The target is acylphosphatase from Limosilactobacillus, a small enzyme that hydrolyzes acyl phosphates. Its binding site spans part of a helix, nearby loops and strands, and the C-terminal tail.

Target sequence: MINYHIKVSGMVQGVGFRWSTYQLAQKLGLTGFVKNLPNGQVYIVVQGPSQAMHKFLQAIKDDSITPYGHIEHYDVTPANLGEYASFKISTDW

Starting minibinder, 71 residues: MFEERLETKLNDFRRSLELLRRKIREFIESGGDEKILKEILFIFGMMYVLLEDIKEAIKEEIEKRKEEENN

Here is the predicted structure of the unmutated complex.
């Protein structure tokens, strides 16, 4: 079970990034959440098996999360959080 | 801050609606191209999240004003 914090910068808010991240995580069976940050970044907590996580990270690396945006930079950090039961979209507020 | 953030979300929603209208027209003109249908379904997802953002912003502002009124 792999557990990551991911911060994504670029044209990533208002472009369907959270929705697409949610769909991808659901497809891959990953859990966690995604939310917009006040500084314009998108923050992701993602948990799951190594193979599913690799596919998830590949989508970020390929800048293929959303067709309407663009990733300029991302930062992946190991997390030490408890298990999540599902993957959720967190609202801005 | 509340008004500005809300206006930003409303502008995002307006742009997504304009995109949706264009894609529906493209879908009809293509005779039902499945790739365009998937784009339309994606746009619905974008709009759903934007509406949830707006709903939560309004709920939070209402709660904030109730706290100020009670203090």
């Amino acid at each position: 079970m792999i557990n990551y914090h991911i911060k994504v910068s670029g044209m990533v808010q208002g472009v369907g990034f959270r929705w697409s991240t949610y769909q991808l995580a659901q497809k891959l069976g990953l859990t966690g959440f995604v939310k917009n940050l006040p500084n314009g970044q998108v923050y992701i907590v993602v948990q799951g098996p190594s193979q599913a996580m690799h596919k998830f990270l590949q989508a970020i690396k390929d800048d293929s999360i959303t067709p309407y945006g663009h990733i300029e930079h991302y930062d992946v950090t190991p997390a030490n959080l408890g298990e999540y039961a599902s993957f959720k979209i967190s609202t801005d507020w | 801050m509340f008004e500005e953030r809300l206006e930003t979300k409303l502008n995002d929603f307006r742009r997504s609606l304009e995109l949706l209208r264009r894609k529906i027209r493209e879908f009809i003109e293509s005779g039902g191209d499945e790739k365009i249908l998937k784009e339309i379904l994606f746009i619905f997802g974008m709009m759903y999240v934007l509406l949830e953002d707006i709903k939560e912003a309004i709920k939070e502002e209402i709660e904030k004003r109730k706290e100020e009124e009670n203090n």

Toward one end of the site, target Val15, Gly16, Trp19, Pro67 and Tyr68 offer a largely nonpolar surface. Toward the other lie target Arg18 and the tail residues Thr91, Asp92 and Trp93. The binder meets them with two helices. Each trial mutates the baseline, the best design so far, and is compared with it. All structures and binding effects here are computed, and would need experiments to confirm them.

Trial 1 combines p.Lys9Val, p.Lys23Ile and p.Asp53Leu. In the binder's first helix, Lys9 forms a salt bridge with target Asp92 and Lys23 grazes target Tyr68. In the second, Asp53 pairs with target Arg18 and hydrogen-bonds to the Asp92 backbone. Modeling suggests that, with these mutations, the binder loses a great deal of affinity. No reliable pose emerges. Trading two salt bridges for nonpolar side chains is a plausible cause, even though it also removes like-charge pairings.

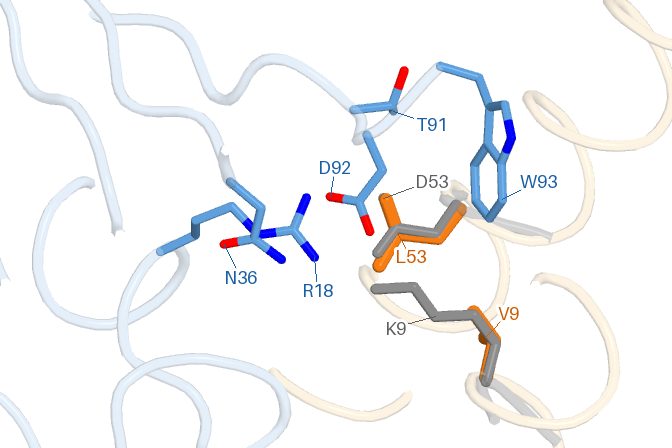
Close-up of p.Asp53Leu and p.Lys9Val laid onto the baseline pose, with old side chains gray, new ones orange, and target residues, including Arg18 and Asp92, blue. The close-ups each come from a single predicted structure, whose polar contacts are dashed; the discussion ignores those that don't recur across predictions.

Trial 2 makes p.Ile43Val, shortening a second-helix residue that only brushes target Tyr68. Predicted binding remains comparable, and the baseline is kept. Valine brushes the same ring, so the missing methyl group seems to contribute little.

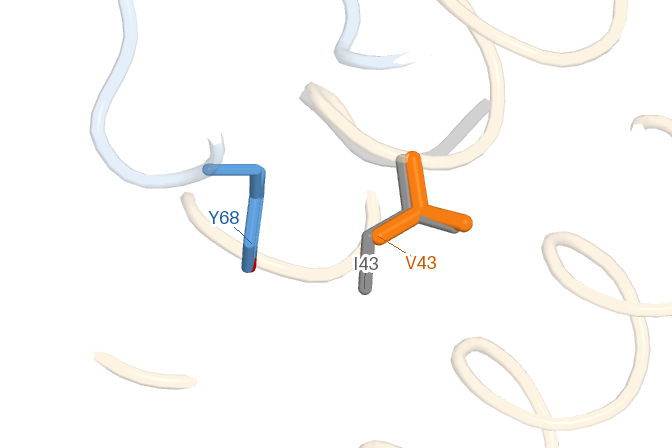
The p.Ile43Val mutation beside target Tyr68.

Trial 3 brings together p.Arg5Trp, p.Lys9Glu and p.Glu52Asp. Binder Arg5 rests on target Trp93, Lys9 pairs with target Asp92, and Glu52 lightly touches target Thr91. When these mutations are modeled, the complex is destabilized. The binder cannot be placed with confidence. Reversing the charge at position 9 could repel Asp92, but the other two mutations may share responsibility.

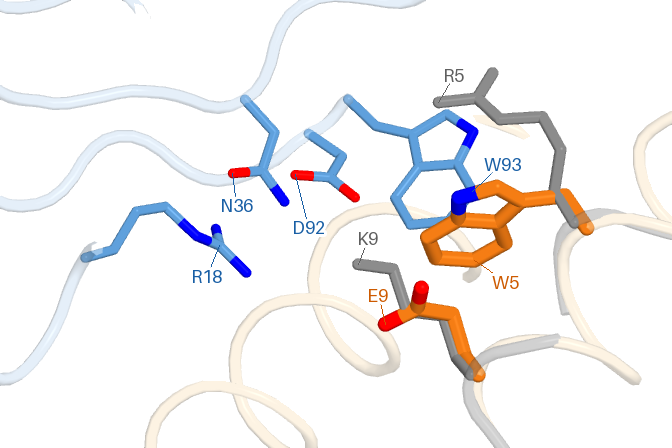
The p.Lys9Glu and p.Arg5Trp mutations laid onto the baseline pose, near target Arg18, Asp92 and Trp93.

Trial 4 tests p.Lys9Arg, p.Phe42Trp and p.Gly45Trp. Binder Lys9 bridges to target Asp92, Phe42 nestles among target Gly16, Trp19, Ser20, Pro67 and Tyr68, and Gly45 just reaches Trp19. This variant is predicted to bind far less strongly. Its pose is uncertain. Arginine preserves the charge, whereas two bulky indoles a helical turn apart may crowd the surface around Trp19.

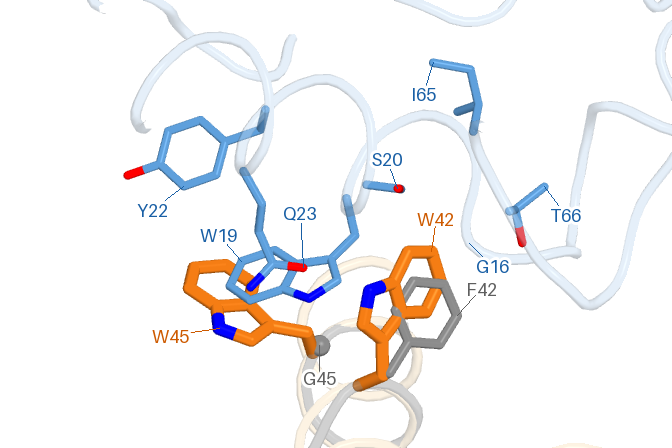
The p.Phe42Trp and p.Gly45Trp mutations laid onto the baseline pose, near target Gly16, Trp19 and Ser20.

Trial 5 introduces p.Glu60Arg, late in the second helix, where the glutamate leans on target Trp93. If you make this mutation, predicted binding stays put, so it is not carried forward. Arginine still lies against Trp93 and adds a hydrogen bond to its backbone. Such a bond may only just repay the cost of shedding water and ordering a long side chain.

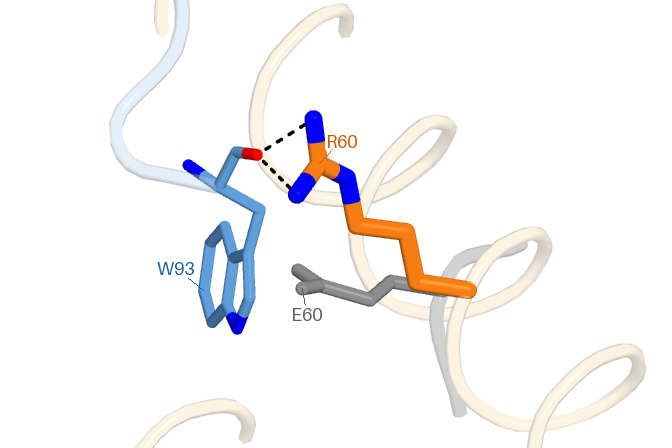
The p.Glu60Arg mutation beside target Trp93.

Trial 6 combines p.Met1Asn, p.Phe42Glu and p.Asp53Glu. Binder Met1 has no lasting target contact, Phe42 sits against the patch around target Trp19 and Tyr68, and Asp53 pairs with target Arg18. On this prediction, the mutations would make binding weaker. There is no dependable pose to inspect, but putting a carboxylate where an aromatic ring meets nonpolar surface is likely to be costly.

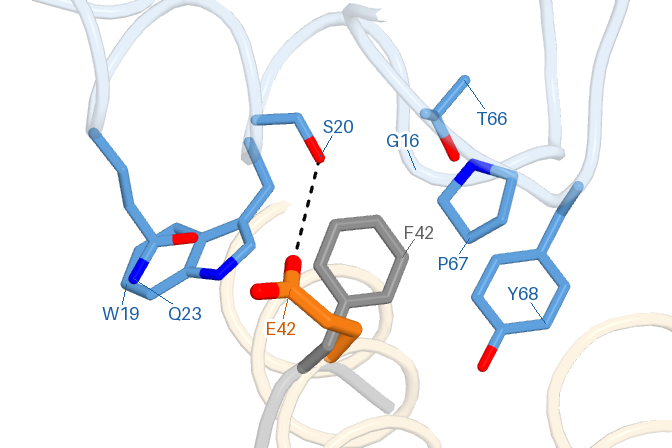
The p.Phe42Glu mutation among target Gly16, Trp19, Ser20, Pro67 and Tyr68.

Trial 7 makes p.Asp12Pro in the first helix, where the aspartate grazes target Gly14. Modeling suggests that the binder gains affinity, and this variant becomes the baseline. Proline also only grazes Gly14. Elsewhere, binder Val49 now packs against target Arg18, and binder Lys9 no longer sits close to that like charge. Proline often bends or disrupts a helix, so a small repositioning may be responsible; its own contact does not explain the gain.

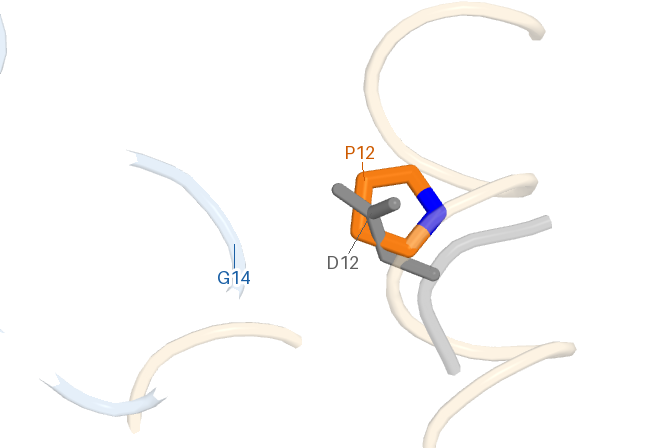
The p.Asp12Pro mutation beside target Gly14.

Trial 8 applies p.Glu39Asn, p.Leu50Lys and p.Glu56Asp to the second helix. Binder Glu39 brushes target Tyr68, Leu50 brushes target Gly14 and Arg18, and Glu56 rests on target Thr91. Predicted binding deteriorates sharply, with no well-defined pose. A lysine at position 50 might be repelled by Arg18, although this trial cannot separate the three mutations.

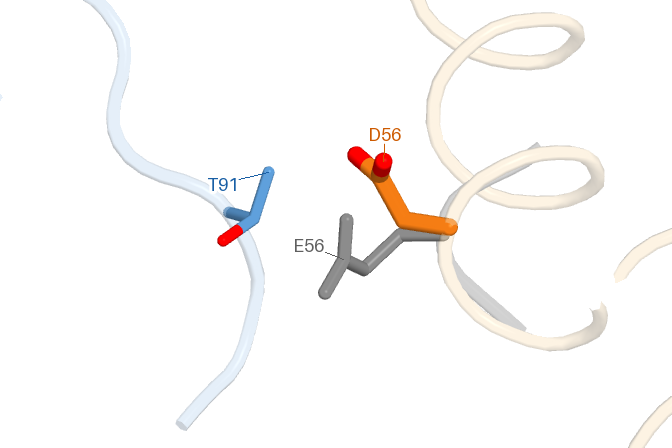
The p.Glu56Asp mutation laid onto the baseline pose, beside target Thr91.

Trial 9 tests p.Glu39Ile, p.Gly45Met and p.Leu50Glu. All three original residues make only glancing contacts: Glu39 with target Tyr68, Gly45 with target Trp19, and Leu50 with target Gly14 and Arg18. When the set is modeled, the complex is strongly destabilized, and its geometry is unresolved. Both charges have now appeared at position 50 in poorer variants, so losing leucine's nonpolar bulk may matter more than the sign. Methionine may also lack room at position 45.

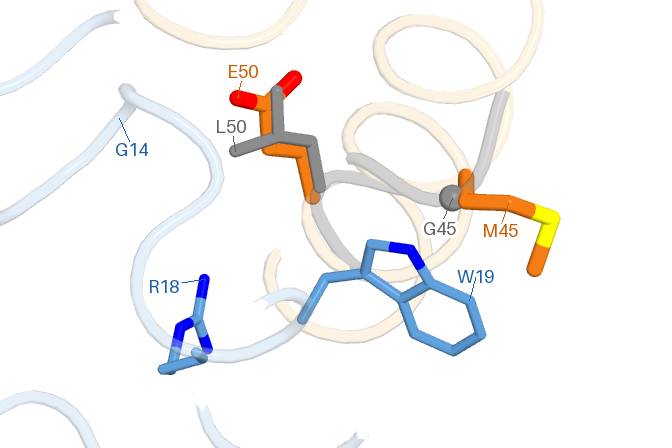
The p.Gly45Met and p.Leu50Glu mutations near target Gly14, Arg18 and Trp19.

Trial 10 combines p.Leu19Met, p.Phe42Val and p.Gly45Asn. Binder Leu19 lies against target Tyr68, Phe42 reaches from that ring to target Trp19, and Gly45 skims Trp19. The variant is expected to bind much less strongly. No trustworthy pose is found. Valine probably cannot cover the surface that phenylalanine does, and asparagine again adds bulk in place of glycine.

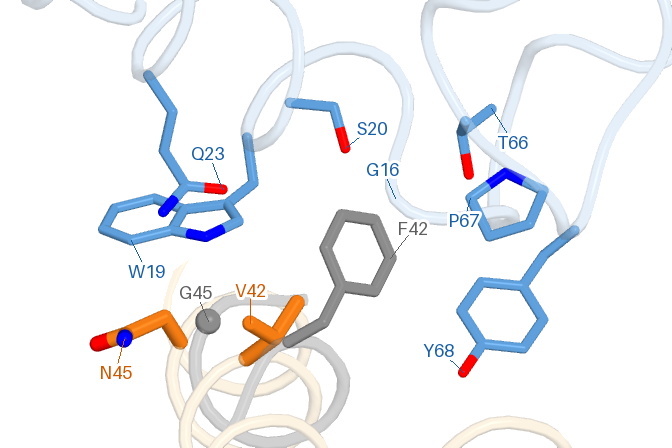
The p.Phe42Val and p.Gly45Asn mutations among target Gly16, Trp19, Pro67 and Tyr68.

Trial 11 makes p.Ile43Met, at the binder residue that lightly touches target Tyr68. If you make this mutation, predicted binding goes down and the pose becomes uncertain. So slight a contact does not explain the loss. Since valine is tolerated here, the position may prefer a compact, branched side chain to a long, flexible one.

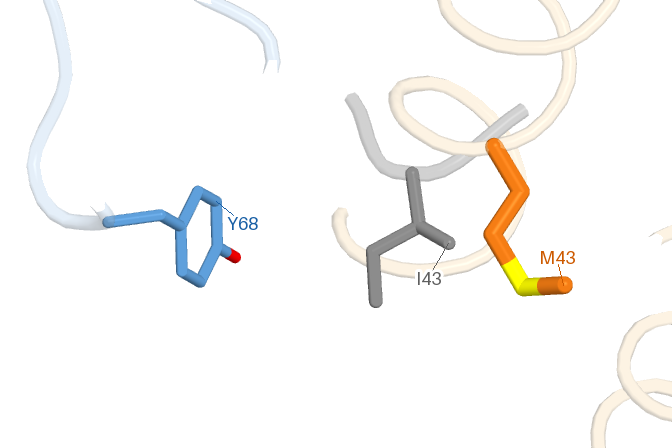
The p.Ile43Met mutation beside target Tyr68.

Trial 12 repeats p.Glu60Arg, now in the binder carrying Pro12, where Glu60 just reaches target Asp92. On this prediction, the mutation would leave binding about the same, and the baseline stands. Arginine forms a salt bridge with Asp92, hydrogen-bonds to the backbone of target Thr91 and rests on target Trp93. A richer set of contacts need not mean higher predicted affinity.

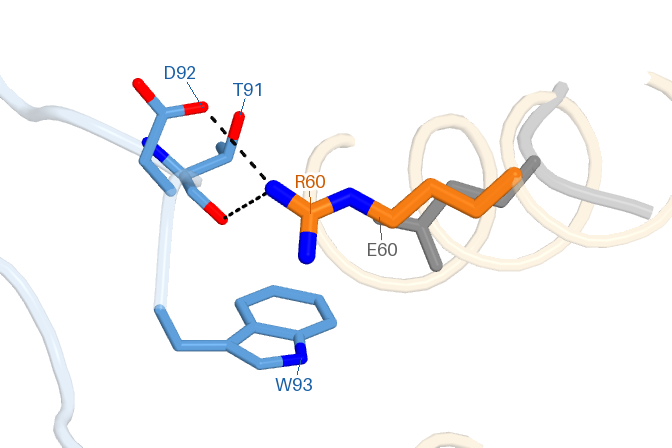
The p.Glu60Arg mutation beside target Thr91, Asp92 and Trp93.

Trial 13 brings together p.Phe42Asn, p.Ile43Trp and p.Met46Leu. Binder Phe42 covers the patch around target Trp19, Ile43 grazes target Tyr68, and Met46 lies over target Val15 and Gly16. Modeling suggests that the binder loses much of its affinity. It has no reliable placement. Losing the ring at position 42 while reshaping two neighbors probably spoils the nonpolar fit.

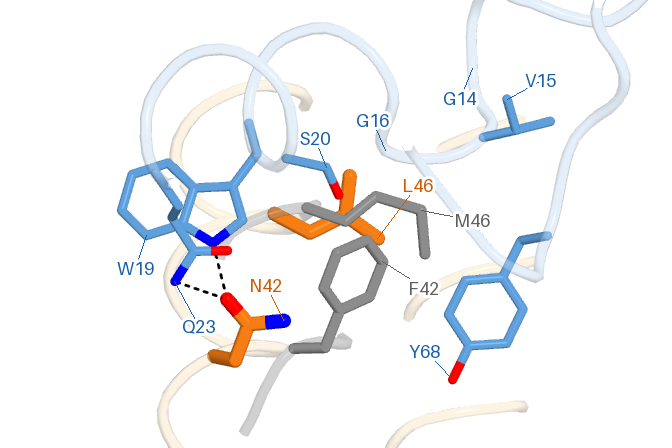
The p.Phe42Asn and p.Met46Leu mutations near target Val15, Gly16, Trp19 and Tyr68.

Trial 14 combines p.Lys9Arg, p.Glu56Asn and p.Glu60Arg. Binder Lys9 pairs with target Asp92, Glu56 rests on target Thr91, and Glu60 brushes Asp92. Predicted binding improves greatly, and all three mutations join Pro12 in the baseline.

Arg9 lies against target Trp93 and hydrogen-bonds to its backbone, Asn56 keeps the Thr91 contact, and Arg60 now supplies the salt bridge to Asp92. Binder Thr8 also settles on Trp93, and Asp53 gains packing with Thr91 and a hydrogen bond to Trp93, while Val49 loses its contact with target Arg18. Removing two negative charges near the acidic tail and surrounding Trp93 more closely may both help, but this trial singles out no one mutation.

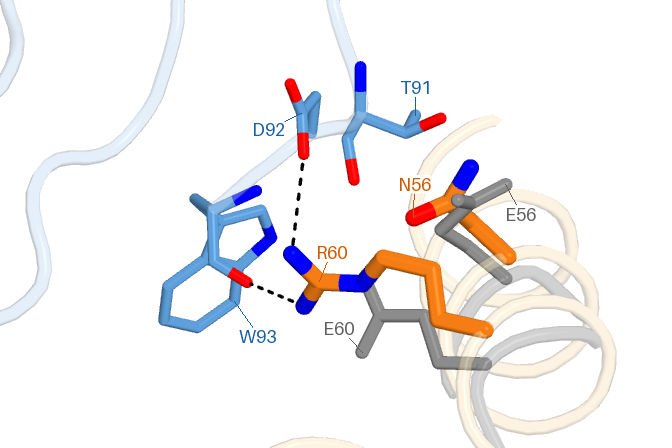
The p.Glu56Asn and p.Glu60Arg mutations beside target Thr91, Asp92 and Trp93.

Trial 15 tests p.Val49Tyr, p.Leu50Glu and p.Asp53Glu. Binder Val49 packs against target Trp19 and Ile89, Leu50 skims target Gly14 and Arg18, and Asp53 engages Arg18 along with target Thr91 and Trp93. When these mutations are modeled, the complex is severely destabilized, leaving no clear pose. Tyrosine may be too large, position 50 again takes a charge, and an extra methylene at position 53 could misalign its carboxylate.

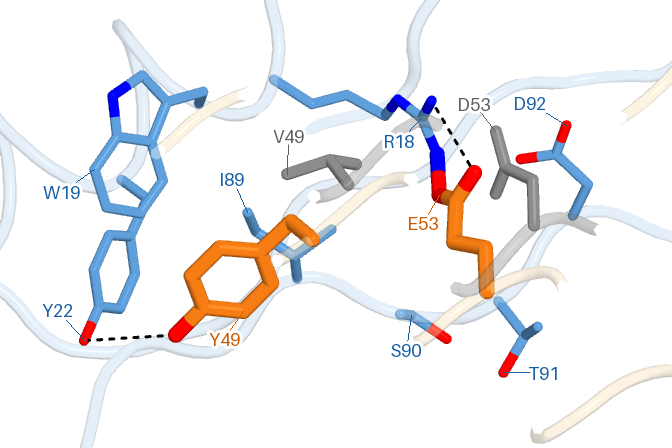
The p.Asp53Glu and p.Val49Tyr mutations near target Arg18, Trp19, Ile89 and Thr91.

Trial 16 applies p.Arg5Gln, p.Leu19Val and p.Lys23Arg to the first helix. In this baseline, binder Arg5 only brushes target Trp93, Leu19 rests on target Tyr68, and Lys23 grazes that ring. The variant is predicted to bind far less strongly. Val19 and Arg23 keep their predecessors' contacts, but Gln5 makes no steady one. Binder Thr8 leaves Trp93, Arg9 loses its hydrogen bond there, and Phe42 loses contact with target Ser20. These scattered losses suggest a shift in how the binder sits.

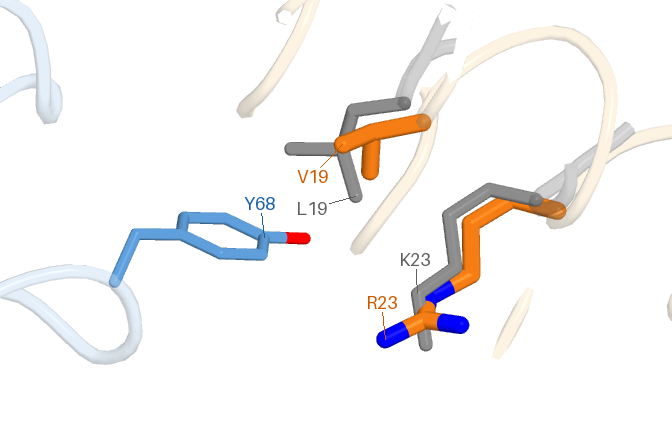
The p.Leu19Val and p.Lys23Arg mutations beside target Tyr68.

Trial 17 makes p.Arg9Lys, restoring the original residue where arginine lies against target Trp93 and bonds to its backbone. If you make this mutation, predicted binding goes down steeply, so Arg9 stays. Lysine still packs against Trp93, but the hydrogen bond and the contact from binder Thr8 disappear. Both residues are positive, so arginine's flat guanidinium group, with its several hydrogen-bond donors, is probably what matters in this setting. That also makes the tryptophans the likelier cause of the loss in trial 4.

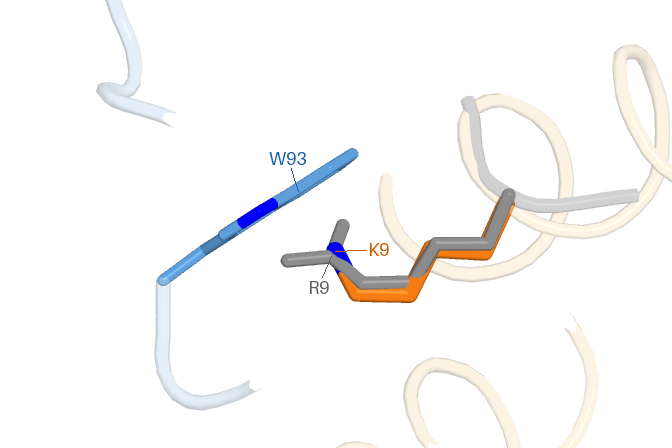
The p.Arg9Lys mutation beside target Trp93.

The best design overall comes from trial 14 and carries p.Lys9Arg, p.Asp12Pro, p.Glu56Asn and p.Glu60Arg. It is predicted to bind far better than the starting design, through a confidently modeled interface.

Final sequence: MFEERLETRLNPFRRSLELLRRKIREFIESGGDEKILKEILFIFGMMYVLLEDIKNAIKREIEKRKEEENN

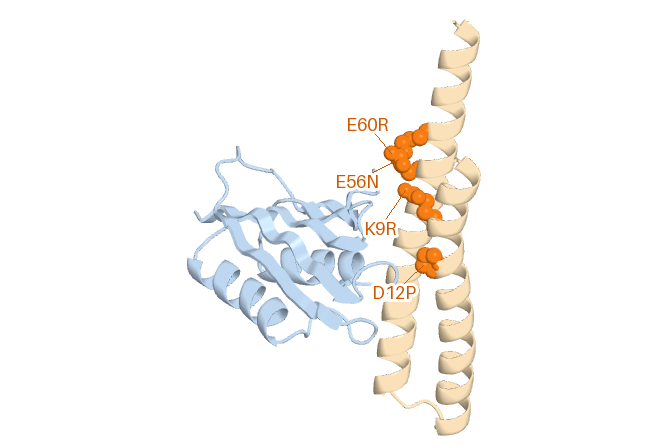
The whole final complex, with the target pale blue, the binder pale orange, and side chains that differ from the start as orange spheres.

Against this target, the predictions favor a binder that covers the nonpolar patch and holds the tail. The patch is served by binder Phe42 between target Trp19 and Tyr68, Met46 over target Val15 and Gly16, and a compact Val49 against target Trp19 and Ile89. Binder Leu19 and a branched isoleucine or valine at position 43 meet Tyr68.

At the tail, the predictions favor arginine over lysine at binder position 9, with Thr8 joining it on target Trp93 and a short, acidic Asp53 reaching both Trp93 and target Arg18. Binder Asn56 and Arg60 fit beside target Thr91 and Asp92, though Arg60 alone brings no clear predicted gain. Proline is favored at binder position 12, apparently indirectly.

The predictions argue against methionine at binder position 43. They also discourage replacing Phe42 or Asp53, enlarging Gly45 or Val49, putting a charge at position 50, and giving position 9 an acidic or small nonpolar side chain, with the caution that these mutations appear only in combinations.